# Mutating a nanobody against a tetrapyrrole methylase domain

A glutamate at the end of a helix was the most distinctive residue of the site studied here, on a tetrapyrrole methylase domain-containing protein from a Xanthomonadales bacterium. No binder was made or assayed; all structures and binding outcomes were computed.

Target sequence: MTSEAAQASEVLYLGGDGSVPDGLYARLLEASSALIVLDVVDCKPVIDHLRMLARRQGQSIYSWSSQHGLASLREAGIAVPGSQRPADALRYVLQSNHFGIYLFPEVTANIYGQFGPQLRQVARALPGVDRKVVLMGSQIRLPAGLDALCSHLTLATRTAPRLRLRDGRWVI

Starting nanobody: EVQLVESGGGLVQAGGSLGLSCSASGLEEPLYSMGWYRQAPGKQREFVARIKYFGNAYYADTVKGRFTISRDNAKNTVYLQMNSLKPEDTAVYYCSSRTYNGEEYWGQGTLVTVSS

Co-folded model of the target and the binder:
Amino acid sequence: MTSEAAQASEVLYLGGDGSVPDGLYARLLEASSALIVLDVVDCKPVIDHLRMLARRQGQSIYSWSSQHGLASLREAGIAVPGSQRPADALRYVLQSNHFGIYLFPEVTANIYGQFGPQLRQVARALPGVDRKVVLMGSQIRLPAGLDALCSHLTLATRTAPRLRLRDGRWVI
Amino acid sequence: EVQLVESGGGLVQAGGSLGLSCSASGLEEPLYSMGWYRQAPGKQREFVARIKYFGNAYYADTVKGRFTISRDNAKNTVYLQMNSLKPEDTAVYYCSSRTYNGEEYWGQGTLVTVSS
């Protein structure tokens, strides 16, 4: 009876000033699946937070867009050549063995319908690689067979009263 | 700087068992993952097993059910228990580790020889 669903349903909280919790990066790396669904209303603060972390500390983090493909958050102006189509970006992640977190912000359900086989391959990634594909946005819906293979995180605003992380949950 | 030192390698008969350990020193932060790779003469290095800080373990298909990885975070040490050893397990076994910012460190290797 299982722990997969409980682990995959973790909630993290934005700070009272809207700041992204410092533990987000470590939680993404610790996720049990290589394919992560991050439910968040606004992707930009998350990307900005992770960019600052990558530039300050050297983490290998990429953000995908149709305009620029997989663009490095660590080094401005660096992108994976030929990755502007989602299928090509996912193929790179599957084939390169390059360590990193690969963000796909604001993707639509159409992308998941078209690229489900590649996303399924990511979710089953071979042992020995520490790569994460993060699908970010609000109301992301995946086919049930793929959804069950993902780790799920929610980055929520606090309600009143303010909640604080205790006992191993990611929110501080 | 982080240094990894392996121990426990040696000669063992097929069907036997052997335990490897690897200690990390020089740490400025906890290691995100620790693991083992191996390289037989004339072959490419291959993944064996990895364990994350909170205990999630991953194995190559060729060793599942025979090898067990564990770590002691208080000692910064990773262990590989190898059971039901086969001659094709003969290789130099390398400890590896990765920090949370993605930096990777390697040990010098320890030889495991499995005789028939």
């Amino acid at each position: 009876m299982t722990s997969e669903a409980a682990q995959a349903s973790e909630v993290l909280y934005l700070g009272g000033d809207g700041s992204v919790p410092d533990g987000l990066y470590a939680r993404l790396l610790e996720a049990s699946s290589a394919l992560i669904v991050l439910d968040v209303v606004d992707c930009k603060p998350v990307i900005d937070h992770l960019r600052m972390l990558a530039r300050r500390q050297g983490q290998s983090i990429y953000s995908w867009s149709s305009q620029h493909g997989l663009a490095s958050l660590r080094e401005a102006g660096i992108a994976v050549p030929g990755s502007q189509r989602p299928a090509d970006a996912l193929r790179y992640v599957l084939q390169s063995n390059h360590f990193g977190i690969y963000l796909f912000p604001e993707v639509t359900a159409n992308i998941y319908g078209q690229f489900g086989p590649q996303l399924r391959q990511v979710a089953r990634a071979l042992p020995g690689v520490d790569r994460k594909v993060v699908l970010m946005g609000s109301q992301i819906r995946l086919p049930a067979g793929l959804d069950a293979l993902c780790s799920h995180l929610t980055l929520a605003t606090r309600t009143a009263p303010r909640l604080r992380l205790r006992d191993g949950r990611w929110v501080i | 700087e982080v240094q990894l030192v392996e121990s426990g390698g040696g000669l063992v008969q097929a069907g036997g068992s052997l335990g490897l350990s690897c200690s990390a020193s020089g740490l400025e932060e906890p290691l995100y993952s620790m693991g083992w790779y191996r390289q037989a003469p004339g072959k490419q290095r291959e993944f064996v097993a990895r364990i994350k800080y909170f205990g999630n373990a991953y194995y190559a298909d060729t060793v599942k059910g025979r090898f067990t990885i564990s770590r002691d975070n208080a000692k910064n040490t990773v262990y590989l228990q190898m059971n039901s050893l086969k001659p094709e397990d003969t290789a130099v076994y390398y400890c590896s580790s990765r920090t949370y910012n993605g930096e990777e460190y390697w040990g010098q290797g320890t030889l495991v020889t499995v005789s028939s």

Numbering runs sequentially along each chain rather than following an antibody scheme. All mutations were in the binder, and each variant was compared with its parent, the best design up to that point. The starting nanobody could not be placed reliably on the target.

## F54L, N56T and Y100F

With F54L, N56T and Y100F in place, the binder was predicted to underperform its parent. Removing a ring and an amide from CDR2 and a hydroxyl from CDR3 left its placement unresolved, so contacts offered no explanation.

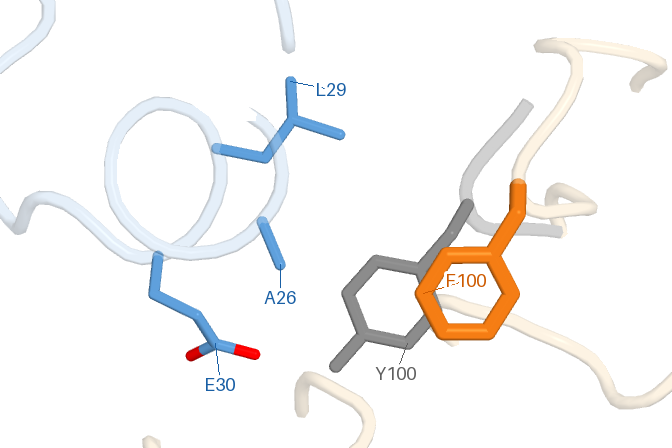
Y100F beside target A26, L29 and E30, with the old side chain gray, the new one orange and target residues blue. Only one of the repeated predictions is pictured each time, with dashes for its possible hydrogen bonds; the discussion ignores those that don't recur across predictions.

## N101A and G102R

For N101A and G102R, predicted affinity declined. CDR3 lost an amide and exchanged a flexible glycine for a long cation, without finding a dependable binding mode.

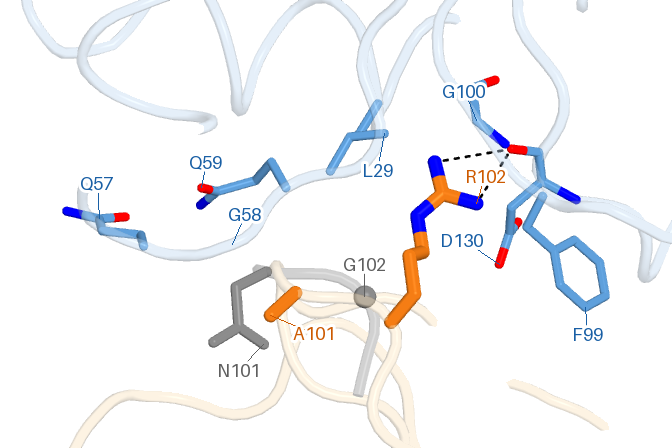
N101A and G102R near target Q57, G58, Q59 and F99.

## Y53R and Y100F

Owing to Y53R and Y100F together, the modelled complex weakened. CDR2 gained a positive charge and CDR3 lost a hydroxyl, but the geometry was too uncertain to interpret.

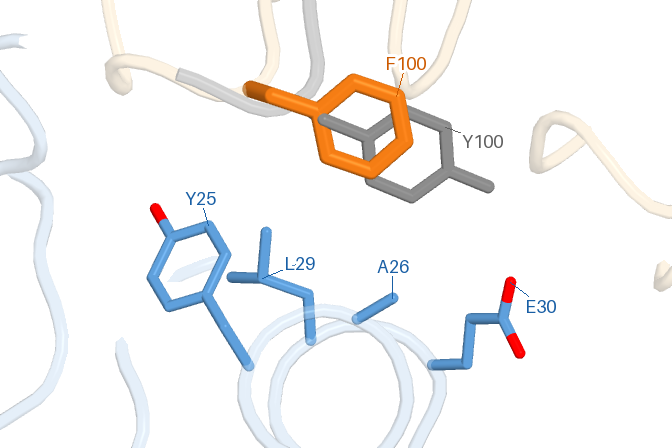
Y100F near target Y25, A26, L29 and E30.

## Y32W, K52D and F54M

For Y32W, K52D and F54M, computed binding was lower. A larger CDR1 ring, with a charge reversal and a flexible hydrophobe in CDR2, yielded no credible orientation.

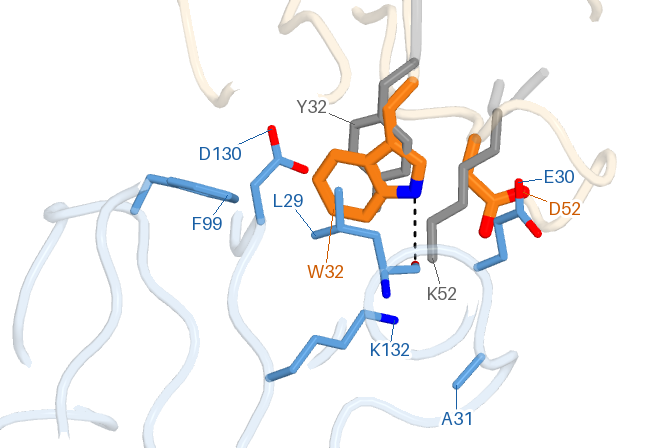
Y32W and K52D near target L29, E30, D130 and K132.

## Y32K and S33N

The Y32K and S33N variant was predicted to perform worse than the parent. Placing a cation and an amide in CDR1 did not settle the binder on the target.

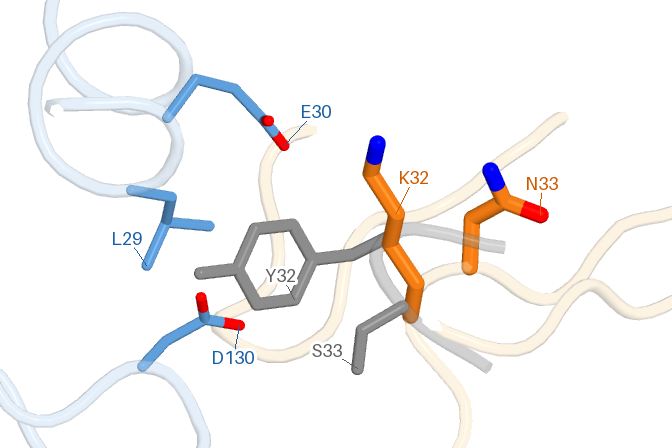
Y32K and S33N near target L29, E30 and D130.

## S33A and Y100N

With S33A and Y100N, the binder fell short of its parent in the prediction. CDR1 lost a hydroxyl and CDR3 a ring, with no trustworthy contacts to explain the result. The starting sequence remained the parent.

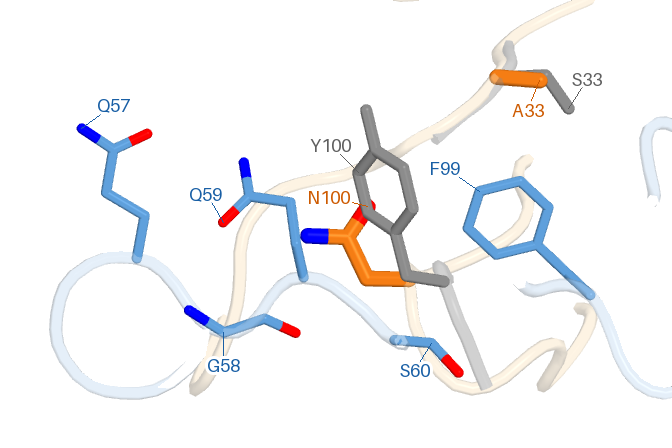
S33A and Y100N with target Q57, G58, Q59, S60 and F99, the old binder laid onto the new pose.

## Y32F and F54Q

Y32F and F54Q improved predicted affinity, and both were carried forward. A defined pose emerged, with binder F32 in CDR1 resting against target L29, E30 and D130, and binder Q54 in CDR2 against E30. Phenylalanine plausibly suited the leucine and the aliphatic parts of the acids, while glutamine offered a polar neighbor for the glutamate. Their contributions could not be separated.

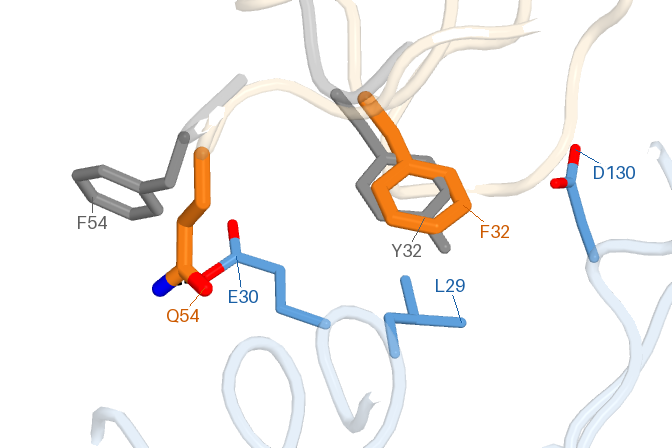
Y32F and F54Q near target L29, E30 and D130.

## N56T and N101T

Owing to N56T and N101T, the modelled complex strengthened, and this variant became the parent. The contacts did not explain the gain. Binder N56 had grazed target E30, whereas T56 had no consistent partner. T101, like the asparagine before it, only brushed target Y25, Q57 through S60, and F99. Binder Y100 also lost its contact with target L29.

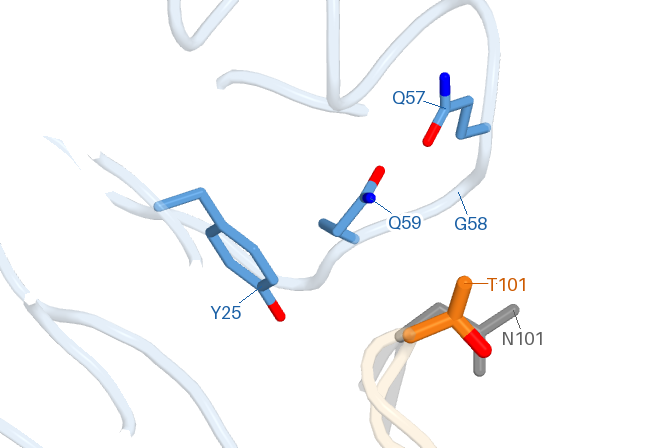
N101T near target Y25, Q57, G58 and Q59.

## Y53K, Y58N and Y100F

For Y53K, Y58N and Y100F, predicted binding was higher, and all were retained. Binder Y53 had only skimmed target E30, but K53 hydrogen-bonded to it through its main chain, as Q54 now did too. Binder N58 preserved the tyrosine's bond to the target S32 backbone and its contact with P127, while T56 took over the packing against S32.

Binder F100 kept a main-chain bond to target Y25 but gave up packing against A26 and a hydrogen bond to E30. The glutamate's bonding thus shifted toward CDR2, a possible source of the gain. Y100F had also appeared in unsuccessful combinations, so its own value remained unclear.

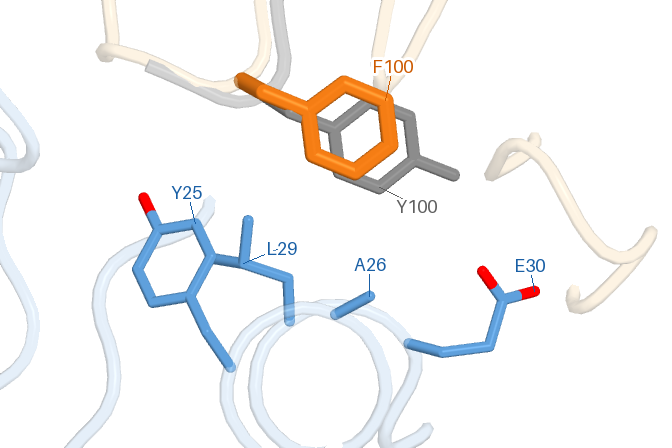
Y100F beside target Y25, A26, L29 and E30.

## A57I and Y59M

The A57I and Y59M variant was predicted to perform better and replaced the parent. Neither CDR2 position held a persistent target contact before or afterward, so any benefit was presumably indirect, perhaps through loop shape.

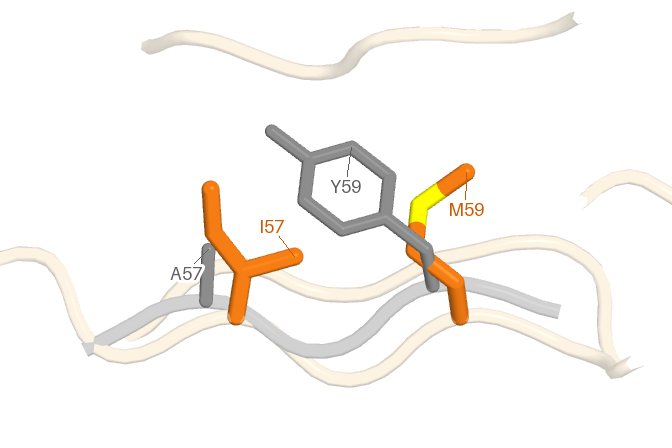
A57I and Y59M, with no target residue close enough to be drawn.

## F32Y and Q54L

With F32Y and Q54L in place, the binder was expected to underperform the parent, which was kept. Binder Y32 still touched target L29 and hydrogen-bonded to D130, but no longer lay against E30 or D130. L54 preserved the glutamine's E30 contacts and reached target R27.

Elsewhere, binder R50 gained packing against D130, and F100 against L29. However, binder S33 lost its bond to D130, R98 its packing there, and K53 its bond to E30. The added hydroxyl may have competed with S33, although the leucine's effect was not isolated.

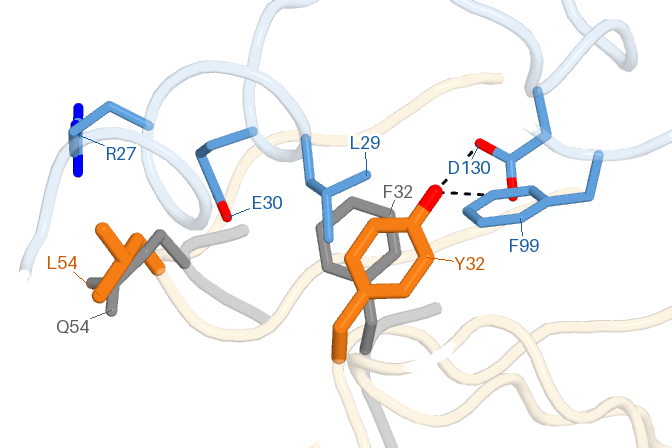
F32Y and Q54L near target R27, L29, E30 and D130.

## T56N and F100Y

The reversions T56N and F100Y lowered predicted affinity and were discarded. By this stage, binder T56 bonded to both the side chain and backbone of target E30 and packed against E30 and S32. N56 kept only the bond to the glutamate's backbone and the S32 contact.

Binder Y100 retained the phenylalanine's contacts and regained its E30 bond, and R50 packed against target D130, but K53 and G55 lost their main-chain bonds to E30. The glutamate seemed better served by CDR2 than by the tyrosine hydroxyl.

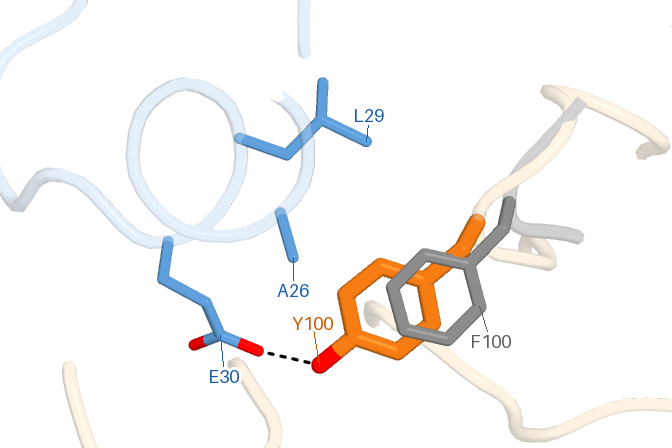
F100Y beside target A26, L29 and E30.

## F32H and G55Y

Owing to F32H and G55Y, the modelled complex weakened sharply and lost its defined pose, so the parent stood. Binder F32 had covered target L29, E30 and D130, and G55 had bonded to E30 through its main chain. The more polar histidine may have packed poorly, or tyrosine may have distorted a turn that needed glycine.

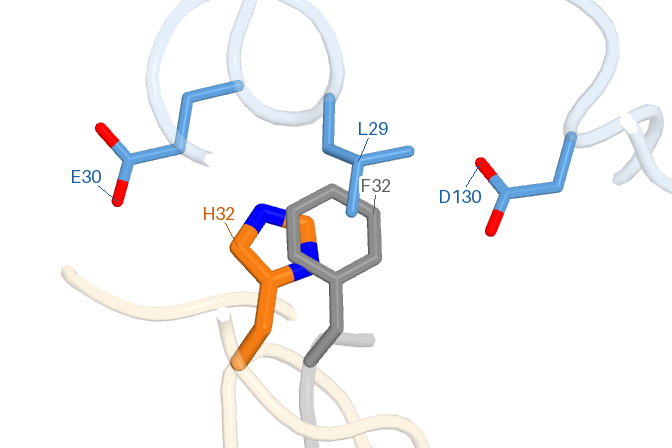
F32H near target L29, E30 and D130.

## K52W and T56L

For K52W and T56L, computed binding was far lower, and the unreliably placed variant was dropped. Binder K52 had bonded to the backbones of target L29 and A31 and lain against E30, despite the like charge of target K132 nearby. Tryptophan removed its amine, while leucine removed the T56 hydroxyl beside E30. Either bulky hydrophobe could have disrupted this polar cluster.

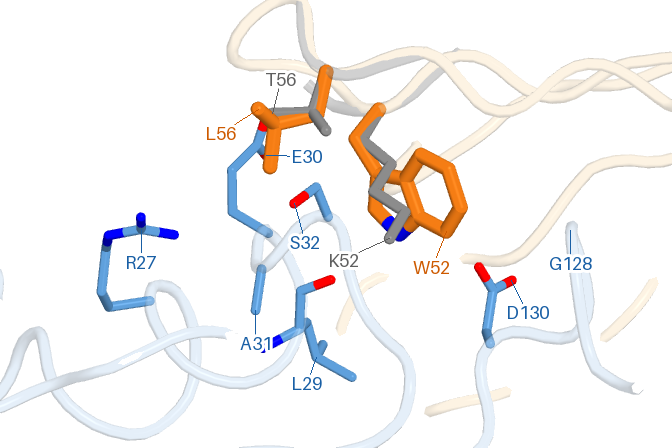
K52W and T56L with target L29, E30, A31 and S32, the variant laid onto the earlier design's pose.

## N58S and T101S

The N58S and T101S variant was predicted to perform far worse and was rejected. Binder S58 lost the asparagine's bond to the target S32 backbone, probably for lack of reach. S101 skimmed only target G58, S60 and F99, no longer reaching Y25, Q57 or Q59. Binder G55 and T56 also lost their main-chain bonds to E30, and T56 its packing there, suggesting that the shortened side chains had loosened CDR2 indirectly.

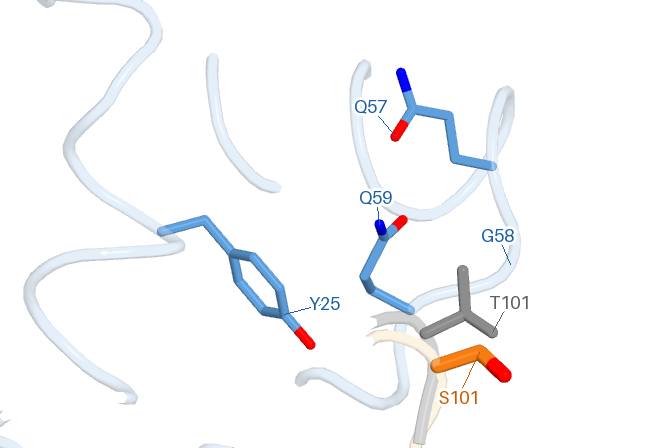
T101S near target Y25, Q57, G58 and Q59.

## The resulting design

The best design was the A57I and Y59M variant, which also carried Y32F, Y53K, F54Q, N56T, Y58N, Y100F and N101T. Its predicted binding far exceeded that of the start, although the interface was modelled with only moderate confidence.

Final nanobody: EVQLVESGGGLVQAGGSLGLSCSASGLEEPLFSMGWYRQAPGKQREFVARIKKQGTINMADTVKGRFTISRDNAKNTVYLQMNSLKPEDTAVYYCSSRTFTGEEYWGQGTLVTVSS

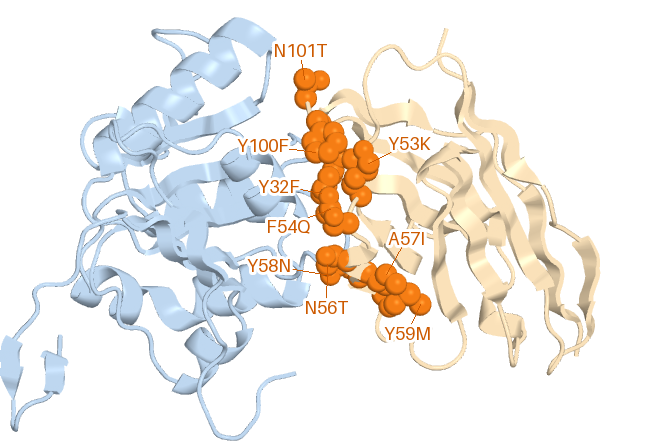
The whole final complex, with the target pale blue, the binder pale orange and side chains differing from the start as orange spheres.

## What the predictions favored

The predictions favored a binder that surrounded target E30 with main-chain hydrogen bonds from CDR2 positions 53 to 56, with glycine at 55 and threonine's small hydroxyl-bearing side chain at 56. On either side, binder K52 and N58 supplied polar groups long enough to reach the target backbone at L29, A31 and S32. Target D130 was met by salt bridges from binder R50 and R98 and a hydrogen bond from S33.

Nonpolar rings completed the interface: binder F32 over target L29, E30 and D130, F100 against A26, and framework F47 against P127 and G128.

Since mutations were always combined, the cautions apply to pairs. The predictions disfavored restoring tyrosine at binder position 32 alongside Q54L, or at 100 alongside T56N. They weighed most heavily against histidine at 32 with tyrosine at 55, bulky hydrophobes at 52 and 56, and shortening both 58 and 101 to serine.